User: The target is diadenosine tetraphosphate hydrolase from Bacillaceae: MDCLICAKHFQNNNILYQDDYWVLTHGPVQSQLLGYLYLEPKRHVENWTEFTDEELRELGPLIKKVETAIQSLIPIERLYSVTISEAVRHIHLHLIPRFEGLNVKGLALIEQATQQKSQSKELSEKDYELFIKKLKEQL

The starting antibody Fv, numbered sequentially along each chain, is: VH: EVKLVESGGGLVKPGGSLKLSCAASGFLFKHYWMSWVRQSPEKRLEWVAEVDEDGSLKYYPDTVTGRFTISRDNAKNILYLEMSSLRSEDTAMYYCTRSNYDYDFPKRLDYWGQGTLVTVSA VL: DILLTQSPASLSASVGETVTITCRASENIDTYLAWYQQKQGKSPQLLVYNADNLAEGVPSRFSGSGSDTQFSLKINTLQPEDFGTYYCQHSSSTSITFGGGTKLEIK

Co-folded model of the target and the binder:
Amino acid sequence: MDCLICAKHFQNNNILYQDDYWVLTHGPVQSQLLGYLYLEPKRHVENWTEFTDEELRELGPLIKKVETAIQSLIPIERLYSVTISEAVRHIHLHLIPRFEGLNVKGLALIEQATQQKSQSKELSEKDYELFIKKLKEQL
Amino acid sequence: EVKLVESGGGLVKPGGSLKLSCAASGFLFKHYWMSWVRQSPEKRLEWVAEVDEDGSLKYYPDTVTGRFTISRDNAKNILYLEMSSLRSEDTAMYYCTRSNYDYDFPKRLDYWGQGTLVTVSA
Amino acid sequence: DILLTQSPASLSASVGETVTITCRASENIDTYLAWYQQKQGKSPQLLVYNADNLAEGVPSRFSGSGSDTQFSLKINTLQPEDFGTYYCQHSSSTSITFGGGTKLEIK
């Protein structure tokens, strides 16, 4: 199996939520952003034109569900949804929260998150574990 | 302060076995990929094992596949490398490394331990 | 497998000089290249990732550049602490590969 996303789905570990077509996992800890998540199709799809109508119909409601869950735990102004899948070509959506009071936004925040350029303050293990536990409960 | 401390190296005969340990502190260990990289007497660097956050995905180069097993204990923050069927070409300094990894960002090894020496000699 | 060829294999320079070392990949690897510095008797340390991003705490006299198959590490105004061996590194989703190294010695 040459696809990392397929391999992680097969192992069925670190999944926050899944349904018939979609898997939600947390994004890289290195970005230091609680609520930065990946939304990934179960099927190995590299381009939008390869999706079935059934897969696409569930996407919008799922993004709404995810934003609602994050917002119940952390005050956010926006949830950005970005599709960039180059190193791992299996398509995946970056769901990037813009917190209330965060001074960076827009393309700058997207770059900081996806390129792991945030100032390196290690997240508290206690805060991270509590957030993940509560997020799973809301999904 | 990120800290990685290897132990368990030593002298072993060809065909023998050894288990290396790496104690980690100062970061969210269970949320990082971890790797072992070795350095030969000729100073060549070779990656020899990598494991994901919870230990479910493990990757090895062909040179060690079937002989080396990487594992981790996230409760104790310890990374392991079990080596068997050792050969003289396995003689090297073995480094524990922390991998910075993301789907869209290539792996980089941002913290390295001091290393533990493994010598395979008759 | 990806092969990384570093050049020169060794280099002598004086404090205050500017040097450039190169890494050539056997196939297109986009910007997926990192650089490491290893001082005598020490473990390697990350300098540059994704071709041109400096790691935390790395002085601005270091810079990386390149893409595809040709990459360079430039060290402006060498300091005494910059002598050692430099390695390039590429990774895929399932593997990690290092170059053979470039030894930078004081003249």
């Amino acid at each position: 199996m040459d696809c990392l996303i397929c391999a992680k789905h097969f192992q069925n570990n670190n999944i926050l939520y899944q349904d018939d077509y979609w898997v939600l996992t947390h994004g890289p800890v290195q970005s230091q952003l609680l609520g930065y998540l990946y939304l990934e199709p179960k099927r190995h799809v590299e381009n939008w034109t390869e999706f079935t109508d059934e897969e696409l119909r569930e996407l919008g409601p799922l993004i709404k569900k995810v934003e609602t869950a994050i917002q119940s735990l952390i005050p956010i102004e926006r949830l950005y949804s970005v599709t960039i899948s180059e190193a791992v070509r299996h398509i995946h959506l970056h769901l990037i929260p813009r917190f209330e009071g965060l001074n960076v936004k827009g393309l700058a925040l997207i770059e900081q998150a996806t390129q792991q350029k945030s100032q390196s303050k290690e997240l508290s293990e206690k805060d991270y574990e509590l957030f993940i536990k509560k997020l799973k409960e809301q999904l | 302060e990120v800290k990685l401390v290897e132990s368990g190296g030593g002298l072993v005969k060809p065909g023998g076995s050894l288990k290396l340990s790496c104690a980690a502190s100062g970061f969210l260990f269970k949320h990082y990929w971890m790797s072992w990289v070795r350095q030969s007497p000729e100073k060549r660097l070779e990656w020899v094992a990598e494991v994901d956050e919870d230990g479910s995905l493990k990757y090895y180069p062909d040179t060690v596949t079937g002989r080396f097993t990487i594992s981790r204990d996230n409760a104790k923050n310890i990374l392991y490398l079990e080596m068997s069927s050792l050969r003289s070409e396995d003689t090297a300094m073995y480094y524990c490394t922390r991998s910075n990894y993301d789907y869209d960002f290539p792996k980089r090894l941002d913290y390295w331990g001091q290393g533990t020496l493994v010598t395979v000699s008759a | 497998d990806i092969l990384l060829t570093q050049s020169p294999a060794s280099l002598s320079a004086s404090v205050g000089e500017t040097v450039t070392i190169t890494c050539r990949a056997s196939e297109n690897i986009d910007t997926y290249l990192a650089w490491y510095q290893q001082k005598q008797g020490k473990s390697p340390q990350l300098l540059v990732y994704n071709a041109d991003n400096l790691a935390e705490g790395v002085p601005s006299r270091f810079s990386g550049s390149g893409s595809d198959t040709q990459f360079s590490l430039k060290i402006n105004t060498l300091q005494p602490e910059d002598f050692g061996t430099y390695y390039c590194q590429h990774s895929s989703s399932t593997s990690i590969t290092f170059g053979g190294g470039t030894k930078l010695e004081i003249k």

Advisor: Every structure and binding effect described here is computed, not measured.

User: What do heavy D102->N, D104->E and F105->Y do?

Advisor: Their predicted effect is positive, and all three stay. In CDR-H3, N102 trades target P28 and Y38 for a hydrogen bond to the T114 backbone. The longer E104 loses a bond to target E86 but keeps those to H92 and H94 and reaches I84. Y105 adds a hydrogen bond to target Q115. Any of these could contribute.

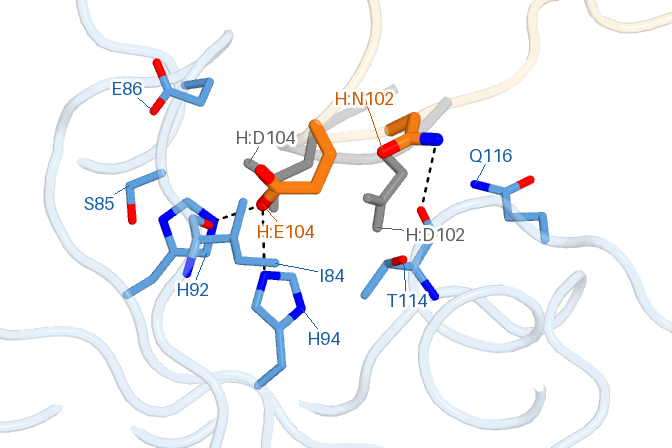
Heavy D104->E and D102->N near target I84, H92, H94 and T114, with old side chains gray, new ones orange and target residues blue. The close-ups each come from a single predicted structure, whose polar contacts are dashed; the discussion ignores those that don't recur across predictions.

User: What about heavy Y32->F, L57->I and Y59->W?

Advisor: Against the best design so far, the predicted effect is negative, so they are dropped. F32 still meets target Q30, but heavy H31 loses its backbone hydrogen bond there. I57 gives up target Q11, and W59 finds no stable partner.

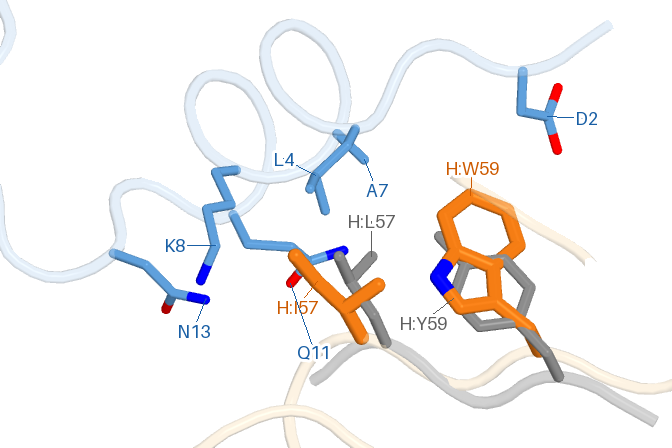
Heavy L57->I and Y59->W near target L4, A7, K8 and Q11.

User: And heavy N100->M with E104->L?

Advisor: This step has a strongly negative predicted effect and is discarded. M100 fits more closely against target Q30 and Q116, but L104, lying against target I84 and T114, cannot hydrogen-bond to H92 and H94. Those histidines probably need a polar partner.

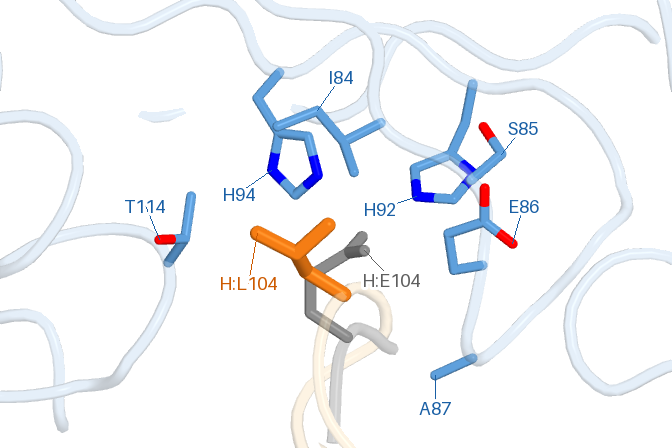
Heavy E104->L beside target I84, H92, H94 and T114.

User: How do heavy Y101->T, Y103->N and Y105->L fare?

Advisor: The predicted effect is strongly negative, so the tyrosines remain. Heavy positions 101 and 103 both lose target L4. N103 gains a hydrogen bond to target E40 but loses the backbone bond with V88, while L105 cannot bond to target Q115. Removing three rings may leave the site underfilled.

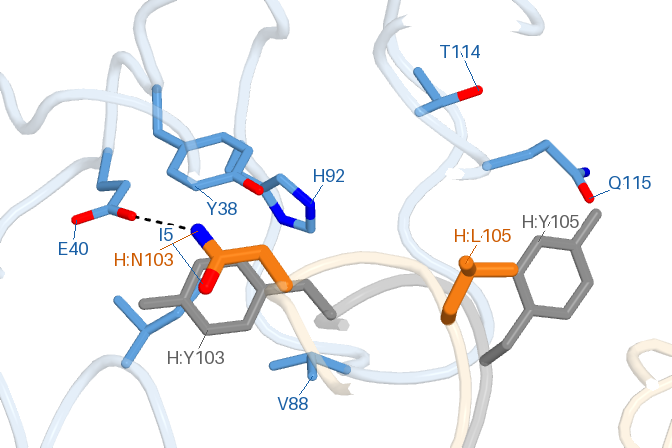
Heavy Y103->N and Y105->L near target Y38, E40, V88 and Q115.

User: What follows from heavy S56->Q, N102->D and Y103->R?

Advisor: A positive predicted effect, making this the best design so far. R103 forms a salt bridge with target E40 while retaining I5, Y38, H92 and the V88 backbone bond. Q56 adds a hydrogen bond to target N13, and D102 loses the one to target T114. Arginine's long, positively charged side chain plausibly suits this site, though its contribution is not isolated.

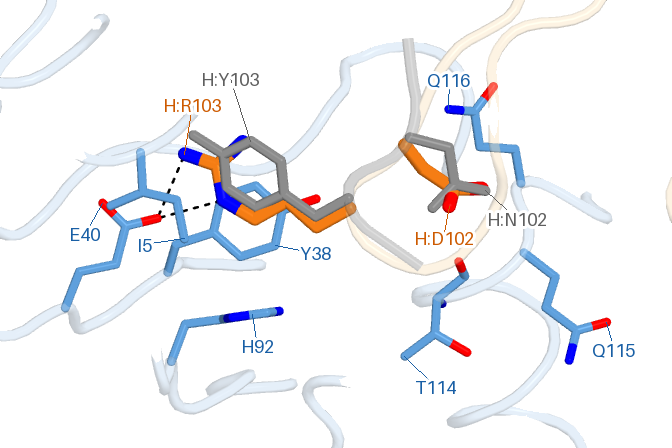
Heavy Y103->R and N102->D near target Y38, E40, H92 and T114.

User: What happens with heavy D52->S and Y59->Q?

Advisor: The effect is predicted to be negative, and neither is kept. In CDR-H2, D52 forms a salt bridge with target K8 and a hydrogen bond with Q11. Short, neutral serine makes neither, which is the likely cost. Position 59 only grazes the target before and after.

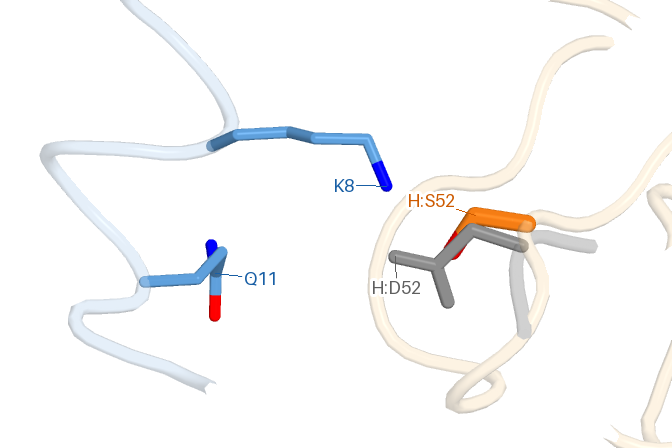
Heavy D52->S beside target K8 and Q11.

User: And heavy L28->G, K30->L and R103->Y?

Advisor: Their predicted effect is strongly negative, so all are dropped. G28 loses target V29, and L30 forfeits salt bridges to target E125 and E129. Y103 packs broadly but replaces the salt bridge to target E40 with a hydrogen bond. Lost charge pairing in two loops may explain the decline.

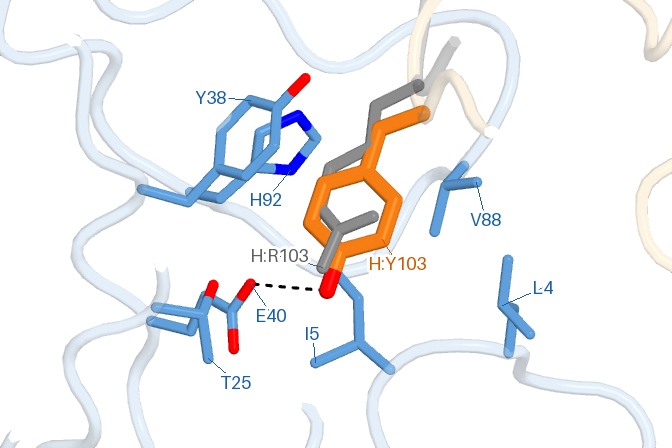
Heavy R103->Y among target I5, Y38, E40, V88 and H92.

User: What about heavy D54->S and R103->L with light Y32->F?

Advisor: Together they have a negative predicted effect and are set aside. Heavy L103 preserves the packing and backbone bond but cannot pair with target E40. Heavy S54 bonds to target N13 instead of N14, and light F32 lacks the hydroxyl for bonding to the backbone of target A87.

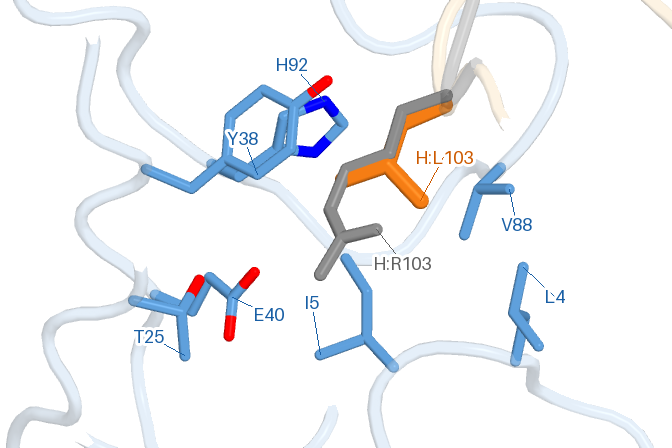
Heavy R103->L among target I5, Y38, E40 and V88.

User: How do heavy L57->I and D102->H compare?

Advisor: The predicted effect is negative, leaving the best design so far unchanged. I57 retains target A7, K8 and Q11, and H102 gains target P28 and Y38. Heavy H31 loses its hydrogen bond to target E125, but the contacts offer no clear explanation.

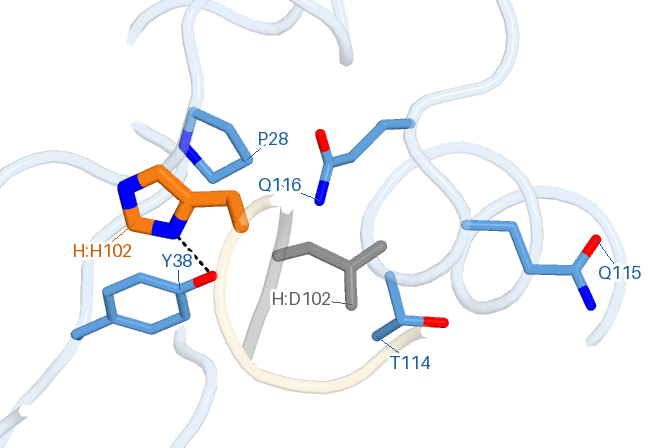
Heavy D102->H near target P28, Y38 and T114.

User: What do heavy L28->V and D52->H do?

Advisor: This pair is rejected, with a strongly negative predicted effect. H52 keeps a bond to target Q11 but loses the K8 salt bridge. V28 meets target E125 instead of V29, and heavy K30 loses both its salt bridges, suggesting that a shifted pose disrupts charge pairing.

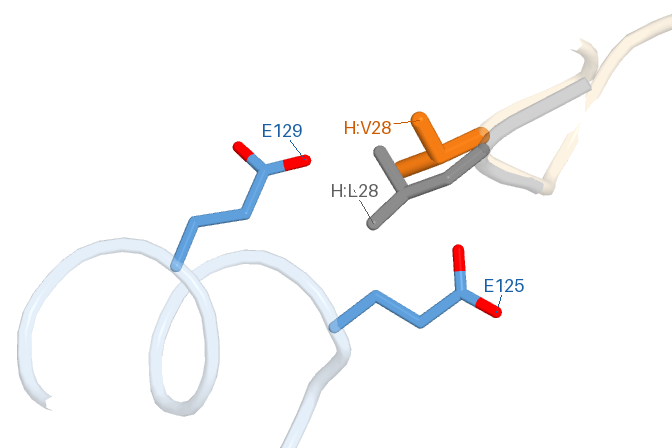
Heavy L28->V near target E125 and E129, with the old binder overlaid on the new pose.

User: And heavy H31->M with L57->A?

Advisor: The predicted effect is strongly negative, and both are discarded. Beforehand, H31 touches target V29 and Y128 and hydrogen-bonds to Q30 and E125, while L57 covers target A7, K8 and Q11. The variant cannot be placed reliably, so its contacts are unknown.

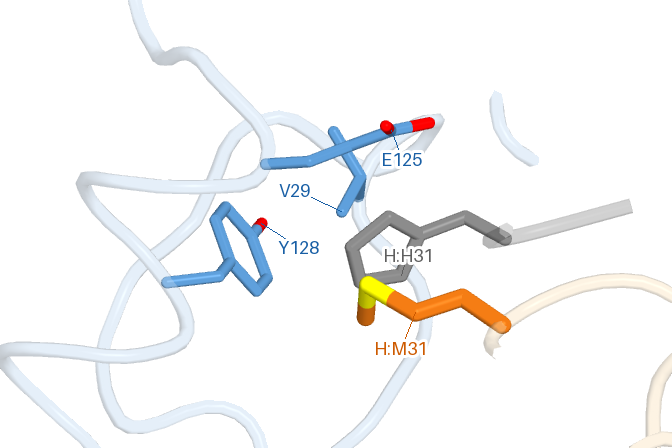
Heavy H31->M with target V29, E125 and Y128.

User: What comes of heavy Y32->L and Y59->L with light S93->K?

Advisor: A strongly negative predicted effect, so none carries forward. Heavy L32 still touches target Q30, but neighboring heavy H31 loses both hydrogen bonds, perhaps because the tyrosine supports that loop. Heavy L59 makes no lasting contact. Light K93 rests against target D2 without serine's bond to its backbone.

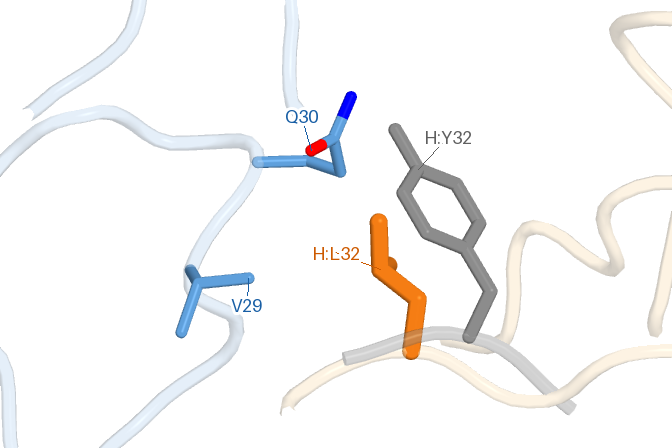
Heavy Y32->L beside target V29 and Q30.

User: How about heavy S99->A with light Y32->F?

Advisor: The predicted effect is positive, and both join the best design so far. Light F32 gives up the hydrogen bond to target A87 but lies against both E86 and A87. Heavy position 99 has no stable target contact either way, though heavy D102 now meets target Y38. Alanine might influence loop shape, but neither substitution is tested alone.

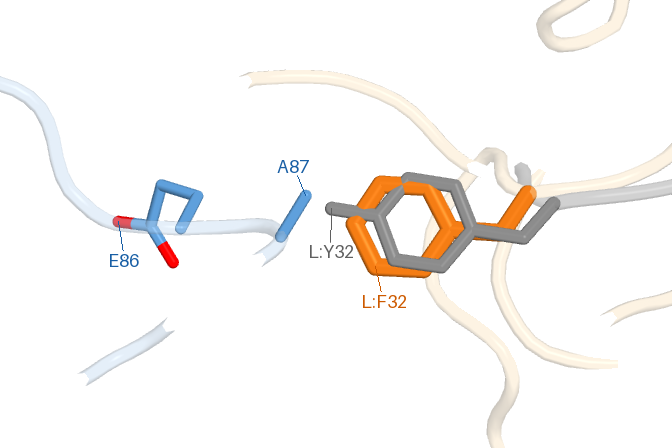
Light Y32->F beside target E86 and A87.

User: And heavy H31->M and E104->W with light S93->H?

Advisor: This step's predicted effect is strongly negative, so it is dropped. Heavy W104 contacts target I84, H94 and T114 but loses hydrogen bonds to S85, H92 and H94. Heavy M31 loses those to target Q30 and E125, and light H93 the one to target D2. Added packing apparently cannot replace these bonds.

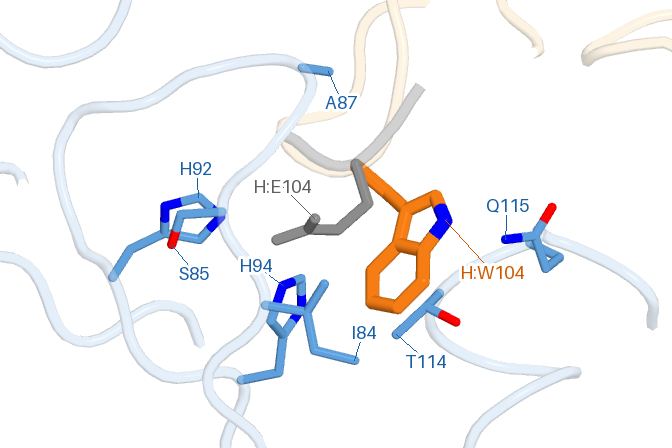
Heavy E104->W among target I84, S85, H92 and H94.

User: Which design is best overall, and what does this target want?

Advisor: The best carries heavy S56->Q, S99->A, Y103->R, D104->E and F105->Y with light Y32->F. Their predicted effect relative to the start is strongly positive, and the interface is confidently modelled.

Its sequence is: VH: EVKLVESGGGLVKPGGSLKLSCAASGFLFKHYWMSWVRQSPEKRLEWVAEVDEDGQLKYYPDTVTGRFTISRDNAKNILYLEMSSLRSEDTAMYYCTRANYDREYPKRLDYWGQGTLVTVSA VL: DILLTQSPASLSASVGETVTITCRASENIDTFLAWYQQKQGKSPQLLVYNADNLAEGVPSRFSGSGSDTQFSLKINTLQPEDFGTYYCQHSSSTSITFGGGTKLEIK

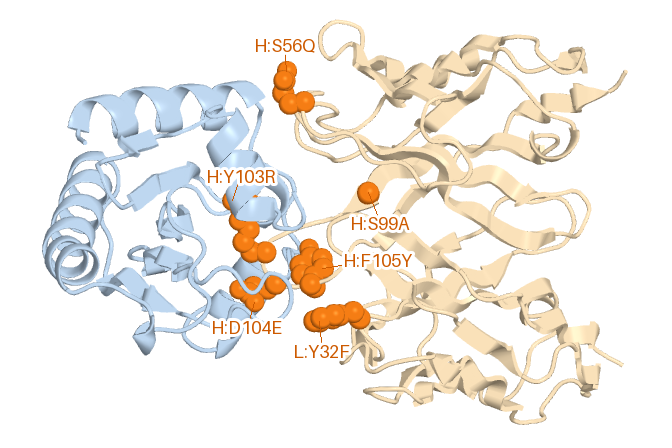
The final complex, with the target pale blue, the binder pale orange and side chains that differ from the start as orange spheres.

The predictions favor matched charges and hydrogen bonds across all three heavy loops, although grouped substitutions make each preference an inference. In CDR-H3, they favor a long cation at 103 for target E40 and a carboxylate at 104 for target H92 and H94, flanked by tyrosines at 101 and 105. In CDR-H2, they favor acidic D52 facing target K8 and leucine at 57 across target A7, K8 and Q11. In CDR-H1, they favor K30 opposite target E125 and E129, alongside polar H31 and aromatic Y32. On the light chain, an aromatic at 32 and small, polar S93 fit the model.

The predictions disfavor hydrophobic replacements at heavy 30, 31 and 104, removing the charge at heavy 52 or 103, and stripping CDR-H3 of its tyrosines together.